The target is a GNAT family acetyltransferase from Staphylococcus.

Target sequence: MKVITIEDEIWLNEIAKIHEYLISENESNYQVTTTSISLRYEMLKARLKYSQDAIFVSEQNTTLEGFIWAHYEPQMSVVQIEVLYVKPEYRKQSIATHLKNTIEEWAISIGATVIESTVNIDNHSMIQLNNHLGYHTTHLKMTKNLKGKNE

Starting minibinder: MVSESAVRDVSNLVDELIFWAEEAEKSPDFDREFARELLGRLLELLEAFMEENPDSGEASEEMQAEYDRVQDLLNRFSRSR

Structure prediction before any mutation:
């Protein structure tokens, strides 16, 4: 696992691009542009510089296999996993497990008492991985479409 | 319709960057040079975005307001050189 710093510009640019496309896959009307990728890159650098964030990369021969990014909220003593991503061609190789173990070690080292992960309810493989790693569901976000009440 | 969504998304990222620059200023180890360089790059990105989207109407006003906020913050950080 490689620790990412603000000087790892090639890695941060690739991570910024991946992050933007992940958002666009999960949010309708989110448009990825050259500008949004560049802003995401600057946000990552600012987070690493001024916030208590960590980014770890799993790589093979300078090729990105996956990454994990987390943020420490010191007032709550909580680490929030912001993104965990493994490229499709590298899945089923325990890379996600290794990335989560690494971020949990970091979370302990910085003084967190809790680590949190938000997982889409349809992401069964990640839910199962989290269960094996000792995560427990604490809350469910439930929604109701109110559009039909104005018929 | 796509340009309105893109403007909102850009504004949200700029707002986060402004937030971090302002929070960092409160720190005893504030790196003023890093912050000035960040804000300078933000101005360039906002200019490029506005040039690529010149006919946005209300979106153009929002981007100009973001630009003005970044410029004001950059001016503040530049005075203590």

Every structure and binding outcome here is computed, and none is measured.

## Variant 1: both helices

Binding with V14W+A24V+R41K is predicted to worsen sharply, so the starting design stays. In helix 1, W14 and V24 still meet target L39 and Y50, respectively. In helix 2, K41 loses arginine's salt bridge to target E42. The binder also shifts, perhaps to accommodate the added bulk, but no replacement can be singled out.

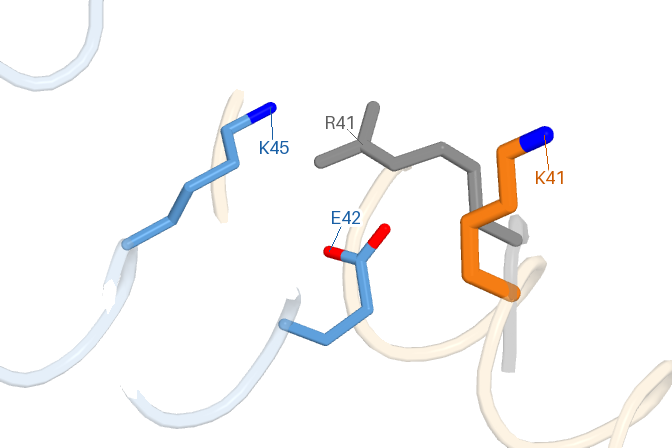
R41K beside target E42 and K45, with the old side chain gray, the new one orange and target residues blue. These views use one predicted model apiece and draw its polar contacts as dashes; some don't hold up in repeat predictions, and the text doesn't count them.

## Variant 2: position 16

For the E16Y variant, we'd expect stronger binding than for the starting design, and it carries forward. The tyrosine, in helix 1, still rests on target M43 and trades a salt bridge with target R47 for a hydrogen bond. Binder R8 and D9 gain hydrogen bonds to the target backbone, so the benefit may be partly indirect.

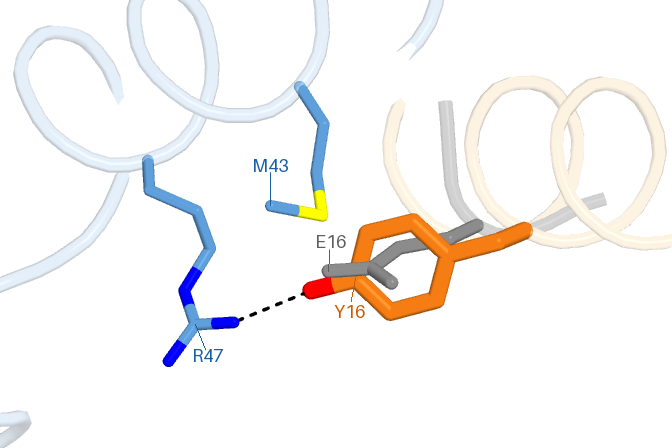
E16Y with target M43 and R47.

## Variant 3: the connecting loop

D31W gives a large predicted affinity loss and is dropped. Between the helices, D31 forms a salt bridge with target K49 and hydrogen-bonds through its backbone to target Y50. With tryptophan, no reliable bound arrangement emerges. A bulky, neutral ring cannot pair with lysine as a carboxylate does, and may also distort the loop.

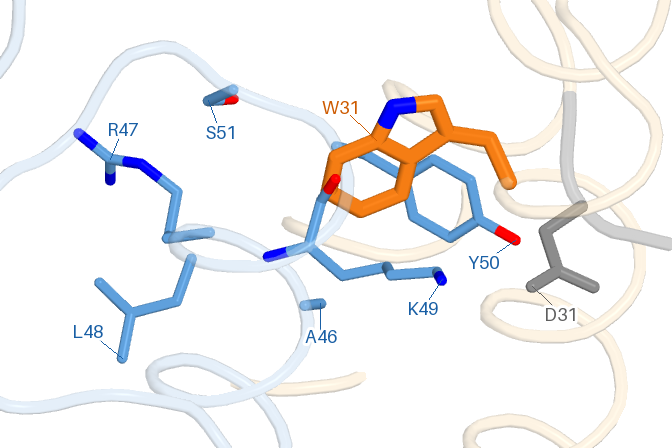
D31W laid onto the earlier pose, beside target residues A46 through S51.

## Variant 4: position 10

Taken on its own, V10A appears to disfavor binding in the model, so valine stays. V10 reaches from helix 1 to target T35 and L39, whereas alanine only grazes the leucine. The hydrogen bonds from binder R8 and D9 go too. This patch seems to need more nonpolar surface than a methyl group offers.

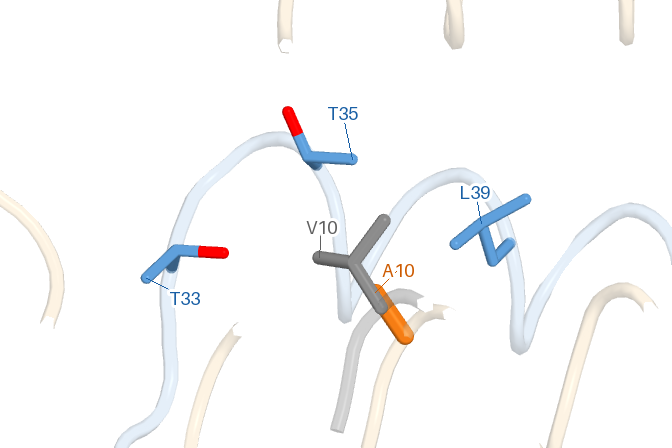
V10A with target T33, T35 and L39.

## Variant 5: position 9

Binding with D9N is predicted to improve, making this the best design so far. Asparagine keeps helix 1 against target Y30 but loses the hydrogen bond to the backbone of target Q31. Removing a negative charge may help, though the contacts don't explain the gain.

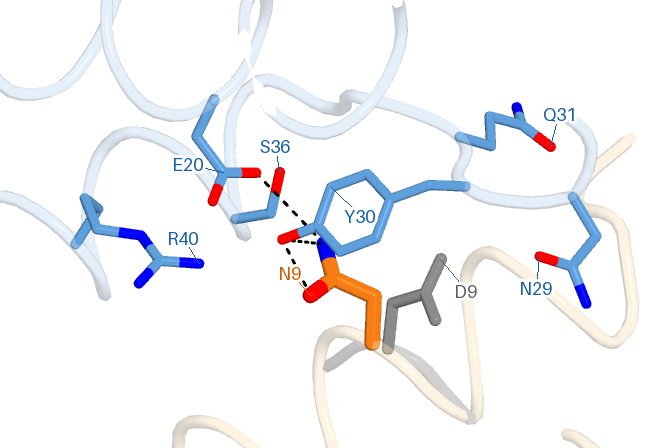
D9N among target E20, Y30, Q31 and R40.

## Variant 6: positions 10, 17 and 45

For V10Y+L17I+L45I, we'd expect stronger binding than for the best design so far, and all three carry forward. Y10 keeps target T35 and L39, extends to S36 and hydrogen-bonds to T33. The isoleucines keep the leucines' partners: target E42 and M43 for I17, and target S38 and L39 for I45. Tyrosine's reach is a plausible contributor, but its effect isn't isolated.

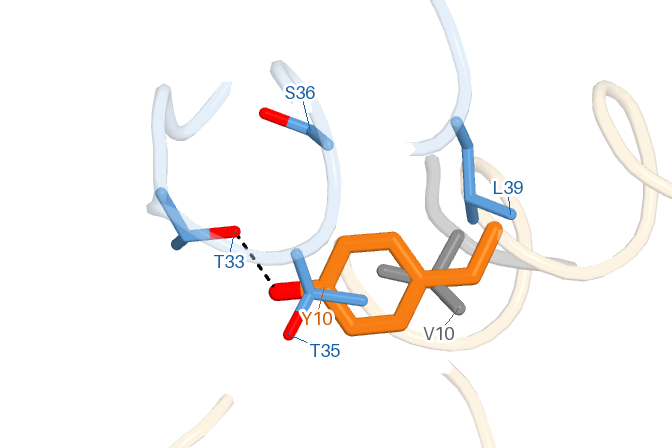
V10Y with target T33, T35, S36 and L39.

## Variant 7: positions 13, 31 and 34

L13A+D31L+F34L brings a large predicted affinity loss and is discarded. No dependable complex is modelled. L13 had covered target L39, R40 and M43, while F34 in helix 2 lay against target I6, K45, K49 and Y50. Shrinking both probably costs buried surface, and L31 cannot form the salt bridge to target K49.

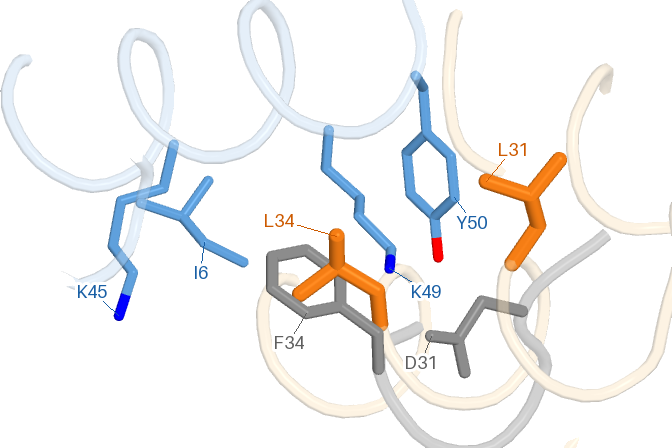
F34L and D31L laid onto the earlier pose, with target I6, K45, K49 and Y50.

## Variant 8: position 5

By itself, S5P appears neutral for predicted binding and is not kept. Both serine and proline only brush target N29. Proline is often tolerated near a helix's start, which may be why it costs little here.

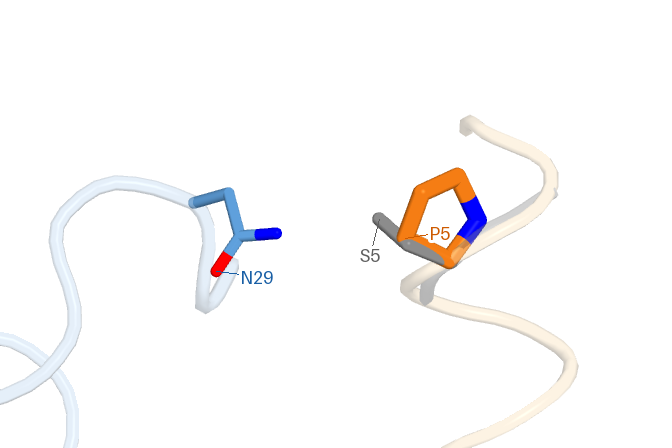
S5P beside target N29.

## Variant 9: positions 6, 16 and 38

Binding with A6T+Y16D+L38I is predicted to improve, giving a new best design so far. T6 keeps alanine's contact with target Q31, hydrogen-bonds to its backbone and also reaches target Y30. D16 retains target M43 and restores a salt bridge to R47. In helix 2, I38 meets target K45 and A46, where leucine met E42.

Binder S3, S5 and N9 also gain hydrogen bonds around target N29 and Y30. The credit can't be divided, so this doesn't show that aspartate beats tyrosine.

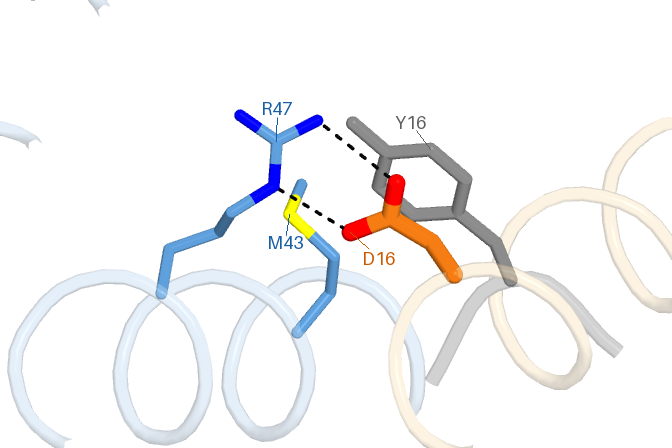
Y16D with target M43 and R47.

## Variant 10: positions 31, 42 and 45

For D31H+L42M+I45G, we'd expect much weaker binding than for the best design so far, which stands. The binder finds no convincing placement. Histidine removes the negative charge facing target K49, and methionine replaces a leucine resting on target E42. Glycine strips the side chain covering target T35, S38 and L39, and may loosen helix 2. Any of these could contribute.

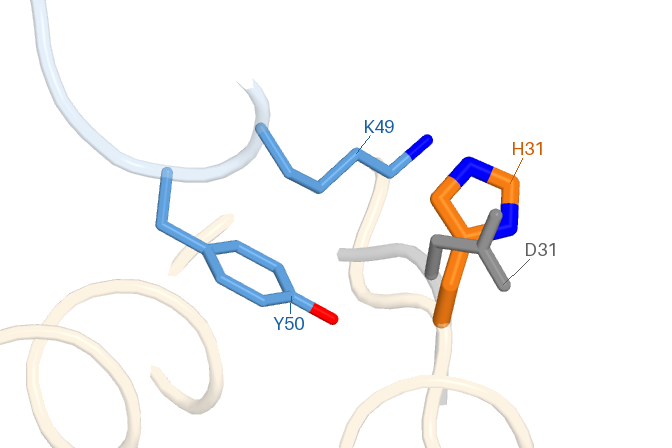
D31H with target K49 and Y50.

## Variant 11: positions 9, 30 and 35

N9Y+F30V+A35I gives a predicted affinity loss and is set aside. Y9 reaches target I23 but gives up asparagine's hydrogen bond to target Y30. V30 and I35 both still touch target Y50, although the hydrogen bond from position 35's backbone disappears. The extra nonpolar contact may not repay the lost polar ones.

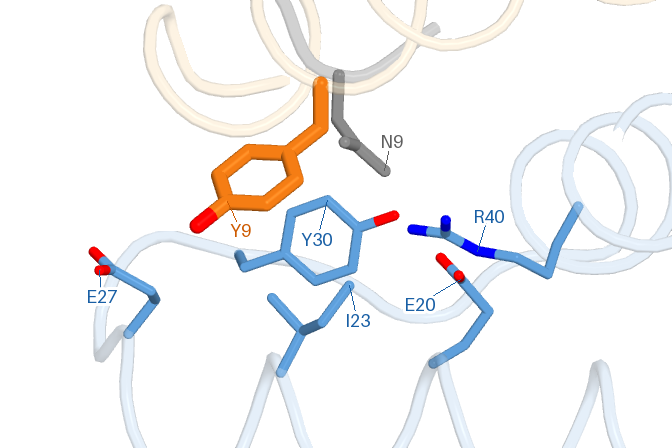
N9Y among target E20, I23, E27, Y30 and R40.

## Variant 12: position 20

Taken alone, W20Y appears to leave predicted binding about level, and tryptophan stays. Either ring reaches from helix 1 to target R47, S51 and H71, suggesting that the smaller aromatic covers this surface adequately.

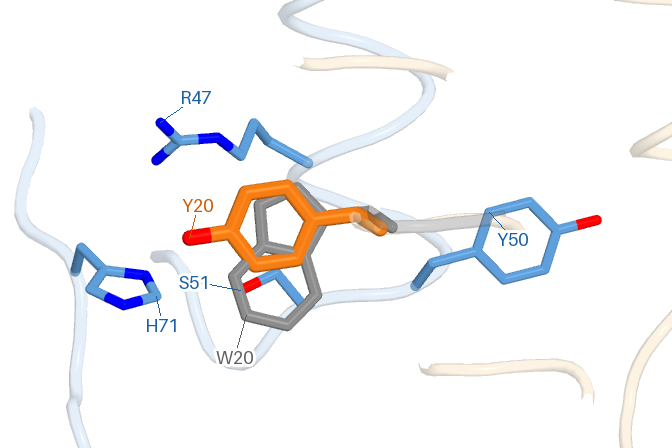
W20Y with target R47, Y50, S51 and H71.

## Variant 13: positions 3, 30 and 34

Binding with S3N+F30E+F34L is predicted to worsen greatly, so none is kept. Near the N-terminus, N3 hydrogen-bonds to the backbone of target S28 instead of to N29 and Q31. E30 loses phenylalanine's contact with target Y50. L34 merely skims target K49, where F34 also met I6, K45 and Y50. Losing both rings is a likely cause, though untested separately.

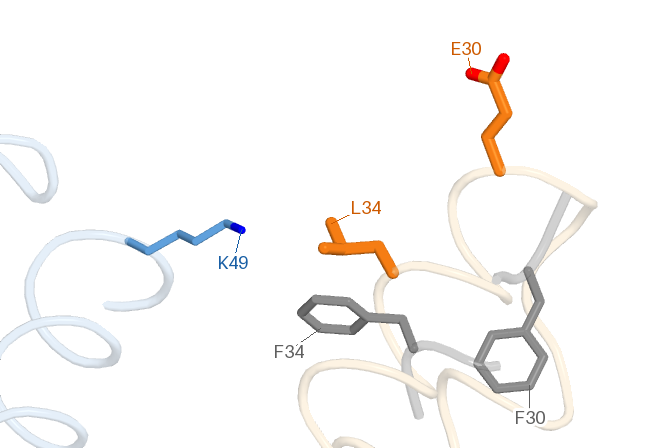
F34L and F30E near target K49, with the old binder laid onto the new pose.

## Variant 14: the start of helix 1

For S5G, we'd expect binding on par with the best design so far, which is retained. Glycine loses serine's hydrogen bond to the backbone of target N29. Binder M1 and S3 lose their hydrogen bonds too, while T6 gains one to target Q31. These peripheral bonds seem to contribute little.

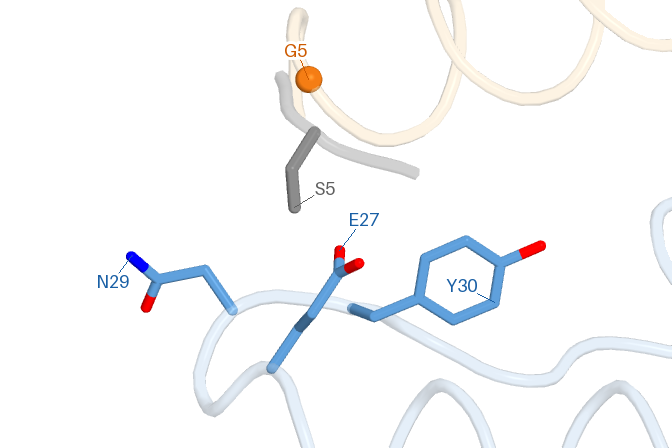
S5G near target E27, N29 and Y30.

## Variant 15: position 6

T6Q leaves predicted affinity roughly unchanged and is not adopted. Threonine sits against target Y30 and Q31 and hydrogen-bonds to the latter's backbone, while the longer glutamine only grazes target Q31 and T33. Threonine's contacts therefore look dispensable.

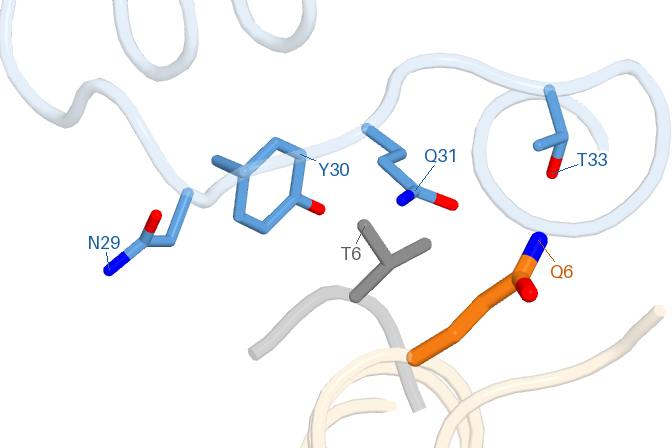
T6Q with target N29, Y30, Q31 and T33.

## Variant 16: positions 17, 24 and 35

Taken together, I17R+A24P+A35Q appears to strongly disfavor binding in the model and is dropped. R17 keeps target M43 and A46 but loses E42, placing a charge against a largely nonpolar patch. P24 loses target Y50 and may disrupt helix 1. Q35 still touches and hydrogen-bonds to that tyrosine, making the other two the likelier causes.

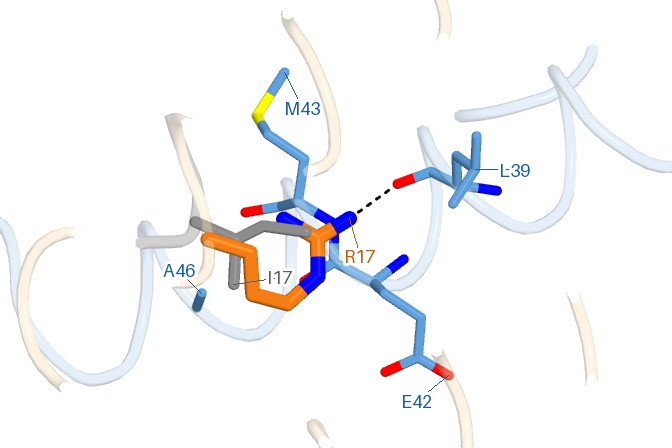
I17R with target L39, E42, M43 and A46.

## Variant 17: position 21

Binding with A21V is predicted to hold, and alanine stays. Valine, in helix 1, makes fuller contact with target Y50, but binder A35 stops packing against that ring. One contact may simply offset the other.

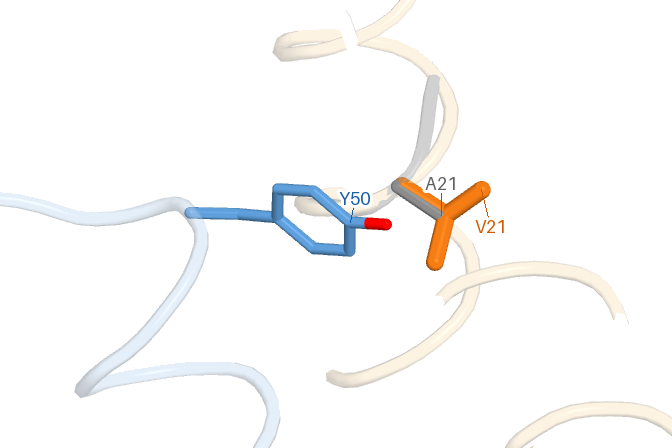
A21V beside target Y50.

## Variant 18: positions 2, 10 and 41

For V2I+Y10L+R41K, we'd expect binding similar to that of the best design so far, so nothing changes. I2, like valine, hardly reaches the target. L10 keeps target T35, S36 and L39 without tyrosine's hydrogen bond to T33. K41 again loses the salt bridge to target E42. Unless effects cancel, neither polar contact is essential, and R41K alone probably doesn't explain variant 1.

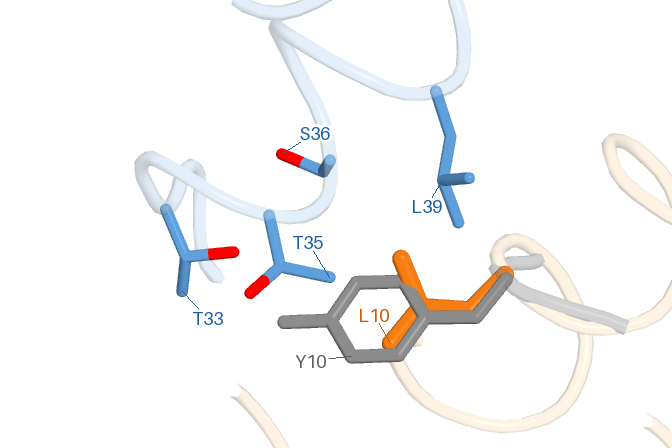
Y10L with target T33, T35, S36 and L39.

## The overall best design

Variant 9 is the overall best. It carries A6T+D9N+V10Y+E16D+L17I+L38I+L45I relative to the start, with much stronger predicted binding and a confidently modelled interface.

Final sequence: MVSESTVRNYSNLVDDIIFWAEEAEKSPDFDREFAREILGRLLEILEAFMEENPDSGEASEEMQAEYDRVQDLLNRFSRSR

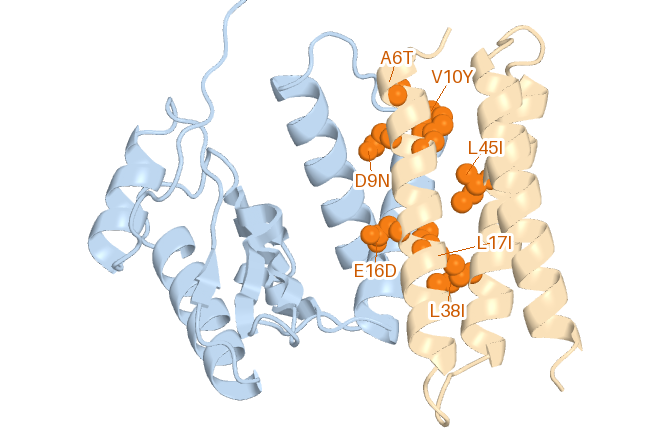
The final complex, with the target pale blue, the binder pale orange and side chains that differ from the start as orange spheres.

## What the target wants

The predictions favor nonpolar coverage of the target helix bearing T35, L39, M43 and A46, supplied by binder positions 10, 13, 14, 17, 38 and 45. Position 10 does best with more than alanine, and tyrosine or leucine appears to serve. Around target K49 and Y50, they favor aspartate at binder position 31 and phenylalanine at 34 and 30, although only position 31 is tested alone.

Facing target R47, the predictions favor an aromatic at binder position 20 and a hydrogen-bond acceptor at 16, not necessarily charged. At position 9, neutral asparagine is preferred to aspartate. Positions 5, 6 and 21 look tolerant.

The clearest thing to avoid is replacing D31, since every variant that does so loses a reliable modelled complex. On evidence from combined replacements, the predictions also argue against shrinking binder L13, F34 or I45, a charge at 17 or 30, proline at 24, and added bulk at 14 and 24 together.